Interviewer: How does a nanobody grip a mostly helical surface where greasy side chains, which favor burial, lie among acids and amides, which favor water or a polar partner? That is the problem posed by this DUF2007 domain-containing protein from Eubacteriales.

Target: MDDSVLVFSGPYIEAELAKGILENSQIPFLLRSQHGAGFVLRAGNVLEEYYIYVRREDQQQAEDVLSVLK

Starting nanobody: QVQLVESGGGSVQAGGSLRLSCAASGYTSSIETYGWFRQAPGKEREGVAALKTISGRTNYADSVKGRFTVSLDNAKNTVYLQMNSLKPEDTALYYCAAIVNLLGSSGRPEVYMYWGQGTQVTVSA

Here is the predicted structure of the unmutated complex.
């Protein structure tokens, strides 16, 4: 399906803030995590990334309200 | 307008504790979320903890879960970060942030984010 667009990616706390902003702005969204596949350094650090998608028609509004996190 | 002022930073040995405070002033009844962030030298700023003012829900980064606790005193408009079992990797400039969500008369959302100037935490081995 190509009617969803990515509007946010980042660590857990930043993703929770983005979710709250979208919820309070009444913008529907989907949250996905990159399970076990984060960037891994030779020392074994695992970075977990969260991805938030919205419908294409909501992209501009979502990007506008999420801009405070940049 | 919201103003945030952090205090309580300092130097402590590993294993020690500190409590950070963030005093909010201005239109504080409009704050929906408080956050604590930190930035260590040479690293990107990262979220540490968040607190939703209405529900009281809290969230923590994995690196601090079980050691840090965020809390809010509504009467004083002050959010706290209790930091226990501190490690050298917790050394950073700690920032308080507040998110305000407003809904205009047409229903168009307006979102604002306010930041304090930060308080330094240094944890020695």
């Amino acid at each position: 399906m190509d009617d969803s667009v990515l509007v946010f990616s980042g660590p857990y706390i930043e993703a929770e803030l983005a979710k709250g902003i979208l919820e309070n702005s009444q913008i529907p969204f989907l949250l996905r995590s990159q399970h076990g596949a984060g960037f891994v350094l030779r020392a074994g650090n695992v970075l977990e990334e969260y991805y938030i998608y919205v419908r294409r028609e909501d992209q501009q509004q979502a990007e506008d309200v999420l801009s405070v996190l940049k | 307008q919201v103003q945030l002022v952090e205090s309580g930073g300092g130097s402590v040995q590993a294993g020690g504790s500190l409590r950070l405070s963030c005093a909010a002033s201005g239109y504080t009844s409009s704050i929906e979320t408080y956050g604590w962030f930190r930035q260590a030298p040479g690293k990107e700023r990262e979220g540490v903890a968040a607190l939703k003012t209405i529900s009281g829900r809290t969230n923590y980064a994995d690196s601090v879960k079980g050691r840090f606790t965020v809390s809010l005193d509504n009467a004083k408009n002050t959010v706290y970060l209790q930091m226990n079992s501190l490690k050298p990797e917790d050394t950073a400039l700690y920032y308080c942030a507040a998110i305000v969500n407003l809904l205009g008369s047409s229903g168009r959302p307006e979102v604002y984010m306010y930041w304090g100037q930060g308080t330094q935490v240094t944890v020695s081995a």

Designer: All structures here are computed, and so is every verdict on whether binding rises, falls or holds. Numbering runs sequentially along each chain, with no antibody scheme. Each trial modifies the incumbent, the best design so far, and substitutions are always in the binder.

Interviewer: Say we put N101Y, V111G and Y112Q into CDR3. N101 rests on the target's N24, V111 on its I21, V65 and V68, and Y112 grazes V68. Predicted gain, loss or no real change?

Designer: A large predicted loss, with no reliable docking. Glycine may leave a hydrophobic patch uncovered, but the other substitutions could share the blame.

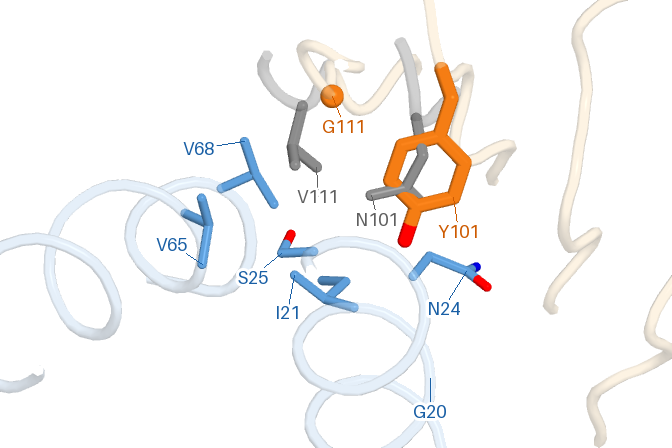
N101Y and V111G overlaid on the earlier pose near target I21, N24, V65 and V68, with old side chains gray, new ones orange and target residues blue. The close-ups each come from a single predicted structure, whose polar contacts are dashed; the discussion ignores those that don't recur across predictions.

Interviewer: Does V111F alone, at that same hydrophobic contact, do anything to predicted binding?

Designer: Yes, it weakens it sharply, and the model cannot place the binder with confidence. The space among the target's I21, V65 and V68 probably fits valine but not a ring.

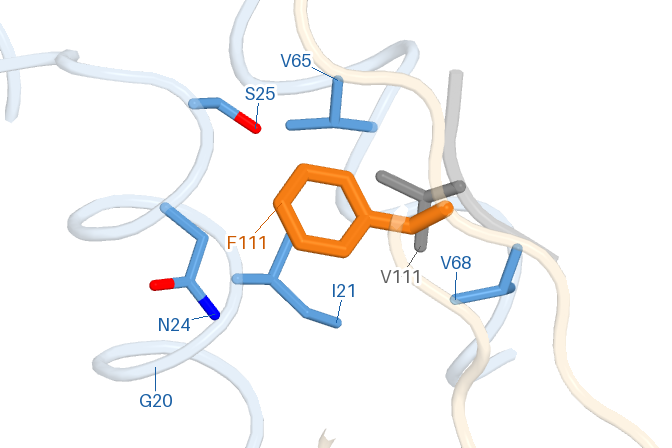
V111F overlaid on the earlier pose near target I21, V65 and V68.

Interviewer: Take N59S, N101L and P109F. N59 in CDR2 hydrogen-bonds to target Y12 and touches E16, N101 meets N24, and P109 in CDR3 lies against S25, Q61 and V65. How does the variant fare?

Designer: About equally in the prediction, so the incumbent stays. Serine still touches Y12 without the hydrogen bond, leucine keeps N24, and phenylalanine lies on S25 and Q26. These positions seem tolerant, though effects could cancel.

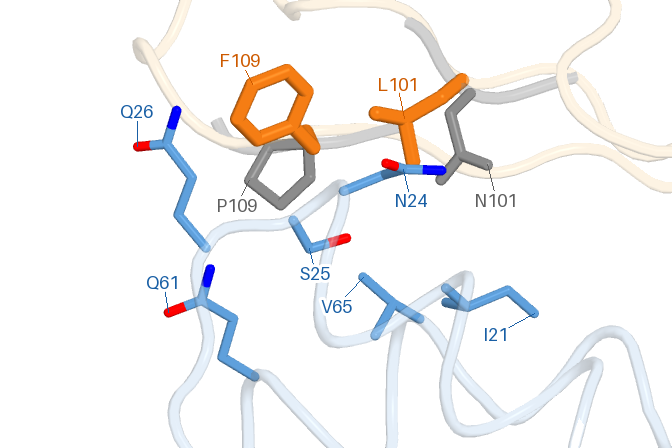
P109F and N101L with target N24, S25, Q26, Q61 and V65.

Interviewer: E32 in CDR1 hydrogen-bonds to target N24. Does E32A, with N59Y at the Y12 contact and N101V at the N24 contact, bring stronger predicted binding?

Designer: No, it weakens greatly. Alanine only brushes N24, tyrosine lies on Y12 and E16, and valine keeps N24. The binder's K52 gains a hydrogen bond to E16's backbone, while its framework F37 leaves target E14. The binder may have shifted, but no single cause stands out.

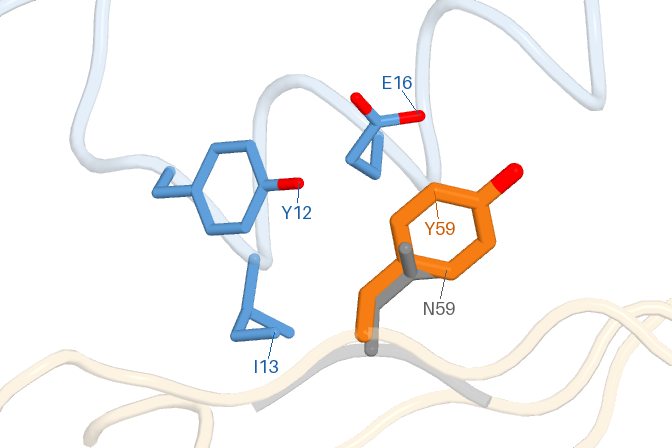
N59Y with target Y12, I13 and E16.

Interviewer: With N59E alone replacing the amide beside target Y12 and E16, is this a worse binder than the incumbent?

Designer: Yes, it is predicted to be far worse, with no convincing pose. An acid beside E16 could be repelled, though that is only an inference for this particular design.

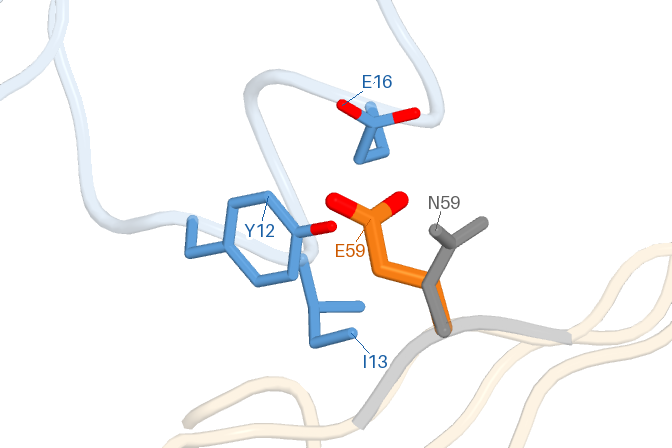
N59E overlaid on the earlier pose near target Y12, I13 and E16.

Interviewer: T33 in CDR1 hardly reaches target L17. Combine T33F with N59Y, beside Y12 and E16, and N101V, beside N24. Does that retain, exceed or fall short of the incumbent's predicted binding?

Designer: It exceeds it, and all three substitutions carry forward. F33 covers L17 and G20, Y59 and V101 keep their predecessors' partners, and the binder's A50 now meets L17. Glycine has no side chain, so a ring can plausibly lie close against the helix there. N59Y and N101V also accompanied E32A in a heavy loss, which points toward F33 without isolating it.

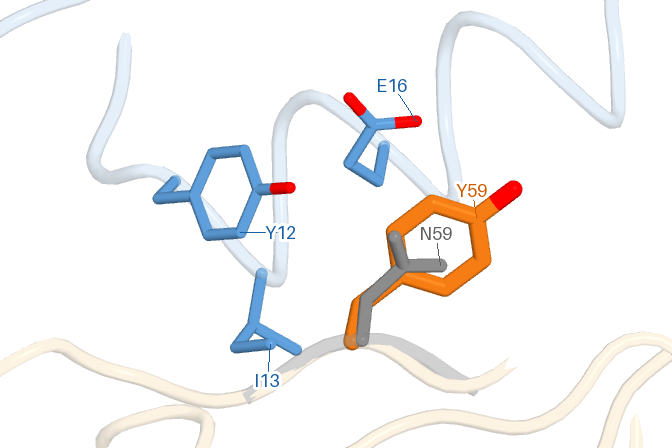
N59Y with target Y12, I13 and E16.

Interviewer: Say we introduce K52D, Y59R and P109I. K52 in CDR2 forms a salt bridge with target E23, Y59 lies on Y12 and E16, and P109 on S25, Q61 and V65. Gain, loss or no real change?

Designer: A predicted loss. Arginine hydrogen-bonds to Y12 and pairs with E16, and isoleucine keeps S25 and V65, but aspartate finds no lasting partner. The binder's R57 also comes near the target's like-charged K19. Unfavorable charges, including an acid near E23, may outweigh the new salt bridge.

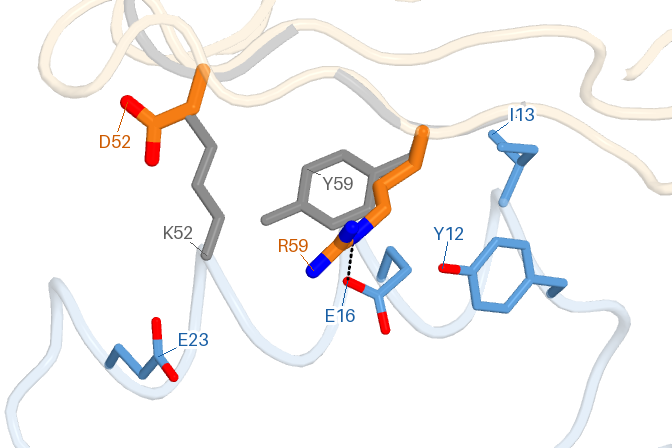
Y59R and K52D with target Y12, E16 and E23.

Interviewer: I99 in CDR3 sits on target L17 and I21. Does I99Q do anything to binding?

Designer: Yes, predicted binding collapses, and no trustworthy pose emerges. An amide against those hydrocarbon side chains would probably give up water without gaining hydrogen bonds.

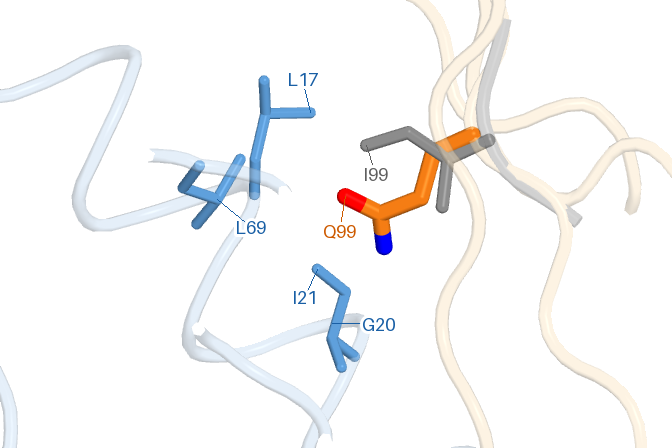
I99Q overlaid on the earlier pose near target L17, G20, I21 and L69.

Interviewer: A50 in CDR2 touches target L17, V111 meets I21, V65 and V68, and Y112 skims V68. How does the variant with A50L, V111I and Y112E compare?

Designer: It fares far worse in the model and has no dependable docking. Larger side chains may crowd snug contacts, but the new acid could also be responsible.

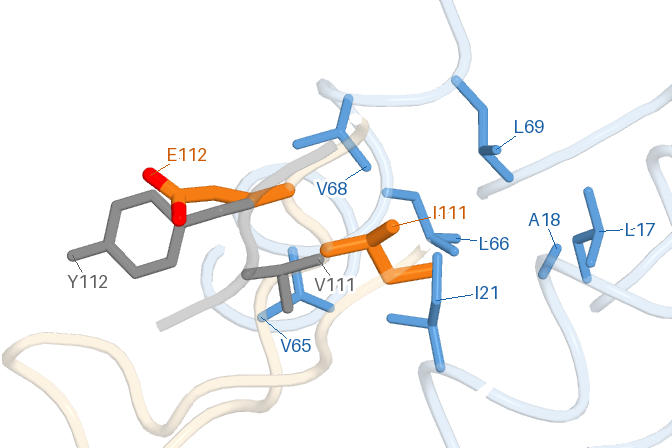
V111I and Y112E overlaid on the earlier pose near target L17, I21, V65 and V68.

Interviewer: Do Y59F, I99F and R108Q bring stronger predicted binding? Y59 contacts target Y12 and E16, I99 contacts L17 and I21, and R108 in CDR3 just reaches Q61.

Designer: No, it weakens greatly. F59 and Q108 touch what their predecessors did, while F99 extends to V68 and L69 as well. I suspect that ring wedges the surfaces apart, though it is not tested alone. Touching more residues need not mean fitting better.

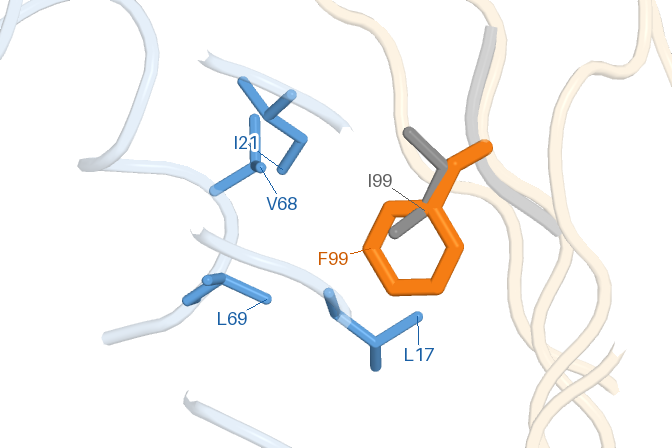
I99F with target L17, I21, V68 and L69.

Interviewer: M113 in CDR3 lies on target V68 and L69. Is the binder worse after M113F?

Designer: Yes, its predicted binding is much worse. Phenylalanine touches the same residues, so the contacts don't explain it. Flexible methionine may adopt a shape that a rigid ring cannot.

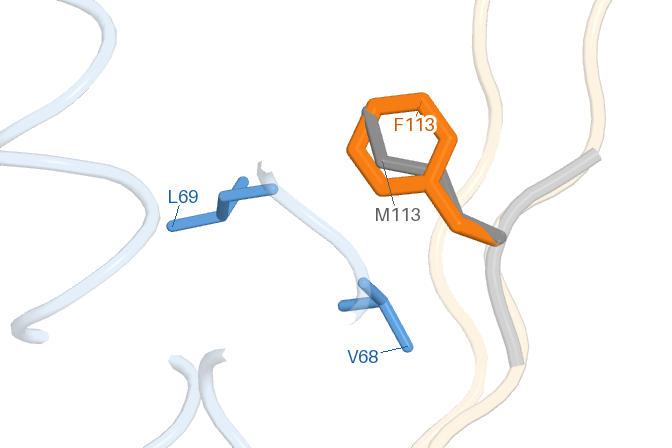
M113F with target V68 and L69.

Interviewer: E32 still hydrogen-bonds to target N24. Does E32N retain, exceed or fall short of the incumbent's binding?

Designer: It is predicted to exceed it, and becomes the incumbent. Asparagine loses the hydrogen bond and scarcely touches N24, so the contacts offer no explanation. Removing a negative charge near an acidic target might help, although the variant containing E32A suggests that is not always enough.

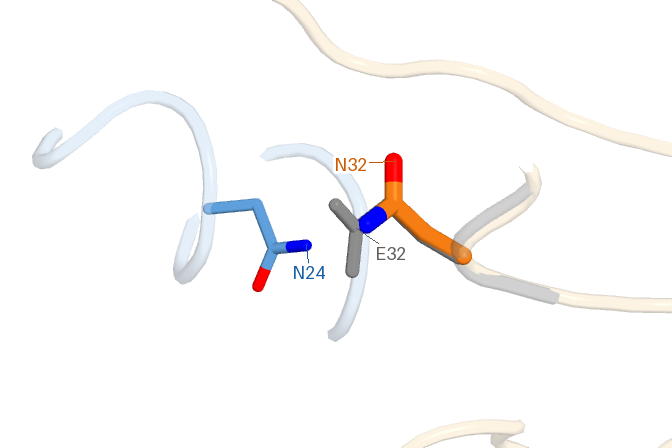
E32N with target N24.

Interviewer: Say we make P109A, where proline meets target S25, Q61 and V65. Gain, loss or no real change?

Designer: No real change is predicted, so proline stays. Alanine keeps only S25, which suggests that the contacts with Q61 and V65 contribute little from this position.

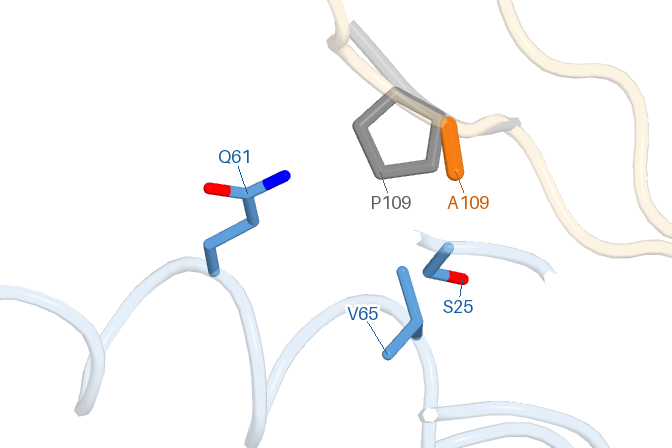
P109A with target S25, Q61 and V65.

Interviewer: Do Y59A, L103K and P109Y together do anything to binding? Y59 lies on target Y12 and E16, L103 in CDR3 on S25 and Q26, and P109 on S25, Q61 and V65.

Designer: Not really, the prediction is neutral and the incumbent stands. Alanine keeps Y12, lysine has no stable contact, and tyrosine lies along N24, S25 and Q26, hydrogen-bonding to Q26. Either these contacts matter little or the tyrosine offsets the losses.

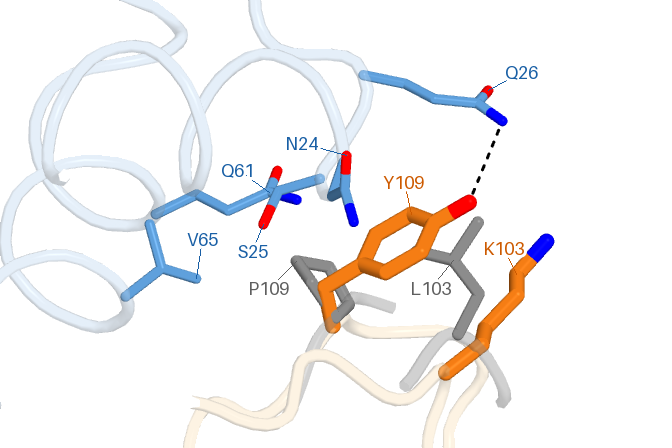
P109Y and L103K with target N24, S25, Q26, Q61 and V65.

Interviewer: How does M113W, replacing the methionine on target V68 and L69, fare against the incumbent?

Designer: It is predicted to fare far worse. Tryptophan reaches I21 as well, but the binder's V111 loses V68. Both aromatics tried here do badly, probably because this spot accommodates a slender chain better than a ring.

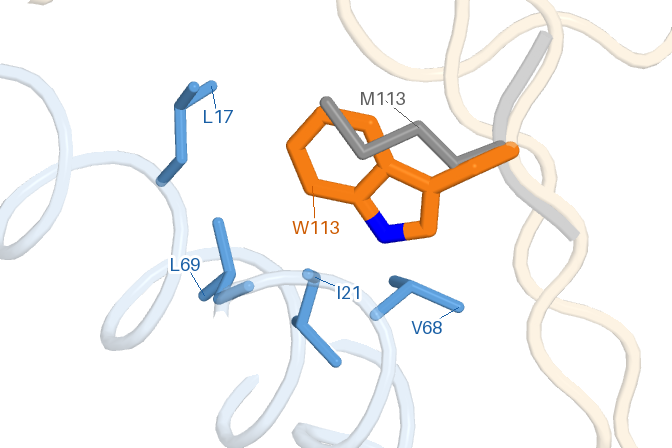
M113W with target L17, I21, V68 and L69.

Interviewer: F33 now covers target L17, G20 and N24, I99 meets L17 and I21, and R108 grazes Q61 and D64. Do F33V, I99W and R108Q bring stronger binding?

Designer: No, predicted binding drops steeply, leaving no credible pose. Valine may uncover the helix while tryptophan crowds it. R108Q also accompanies both aromatic substitutions at 99, so it cannot be ruled out.

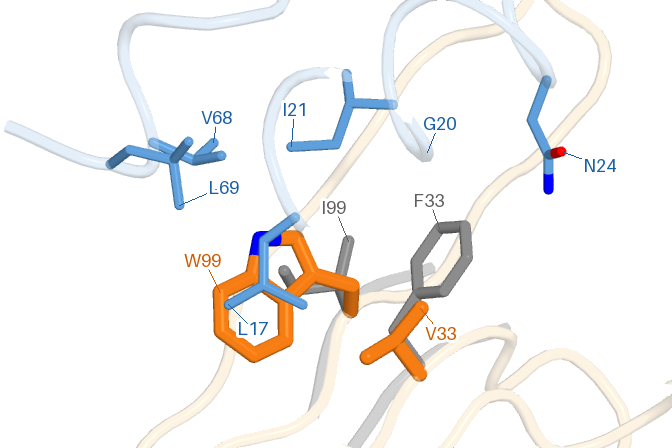
F33V and I99W overlaid on the earlier pose near target L17, G20, I21 and N24.

Interviewer: Is the binder worse after K52Y, which replaces the lysine paired with target E23?

Designer: No, it is expected to bind about the same, and lysine stays. Tyrosine hydrogen-bonds to N24, as does the binder's N32, while F33 loses N24 and A50 loses L17. The salt bridge seems replaceable, so its loss alone probably doesn't explain the variant containing K52D.

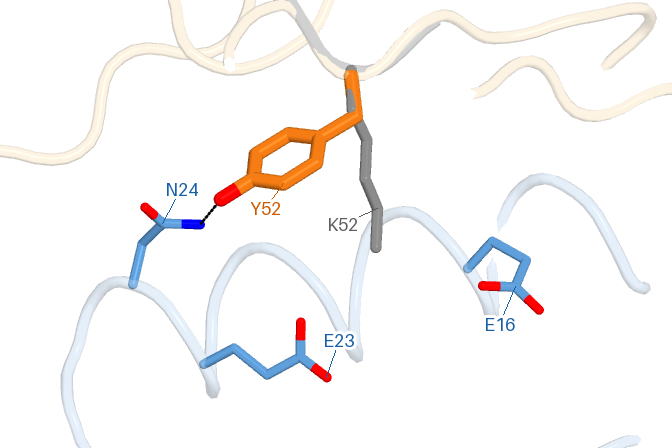
K52Y with target E16, E23 and N24.

Interviewer: Y59 lies on target Y12 and E16. Does Y59E retain, exceed or fall short of the incumbent's predicted binding?

Designer: It retains it, and the incumbent stays. Glutamate touches both and hydrogen-bonds to Y12, despite the like charge of E16. The same residue was very damaging in the starting design, so repulsion cannot be a general rule here. Perhaps the improved interface elsewhere absorbs the cost.

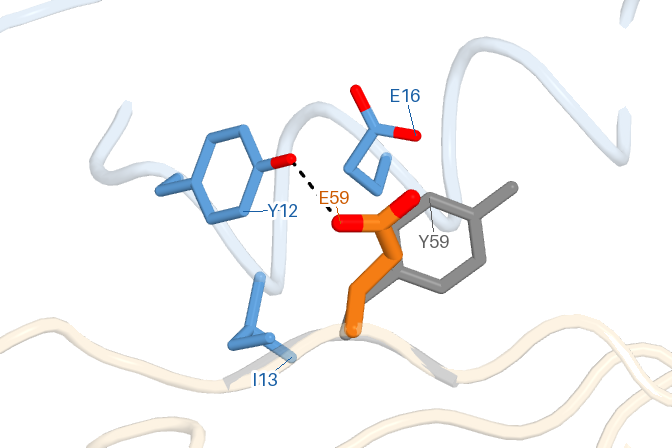
Y59E with target Y12, I13 and E16.

Interviewer: Which design comes out best overall?

Designer: The one carrying E32N, T33F, N59Y and N101V. It is predicted to bind far better than the start, with a confidently modelled interface.

Final nanobody: QVQLVESGGGSVQAGGSLRLSCAASGYTSSINFYGWFRQAPGKEREGVAALKTISGRTYYADSVKGRFTVSLDNAKNTVYLQMNSLKPEDTALYYCAAIVVLLGSSGRPEVYMYWGQGTQVTVSA

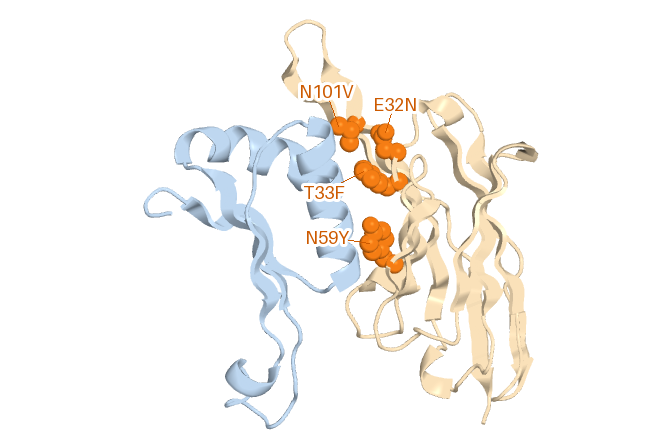
The final complex, with the target pale blue, the binder pale orange and side chains that differ from the start as orange spheres.

Interviewer: What does this target want from a binder?

Designer: The predictions favor closely fitted hydrophobic cover for the target's L17, I21, V65, V68 and L69. The binder's I99, V111 and M113 appear to carry that contact, with moderate, nonaromatic side chains. Avoid a polar residue at 99 and rings at 111 or 113, and be wary of rings at 99. An aromatic does seem welcome at 33, over target L17 and G20, with a small residue at 50, although neither is tested alone. The framework's F37 and G47 meet target E14, but are never varied.

The polar rim looks more forgiving. Asparagine is favored over glutamate at 32, and lysine or tyrosine serves at 52, where an acid is suspect. Valine suits 101 in the best design, position 109 accepts small and large side chains, and 59 accepts several kinds, depending on the rest of the binder. Above all, the predictions favor preserving the fit of the hydrophobic center over adding contacts to it.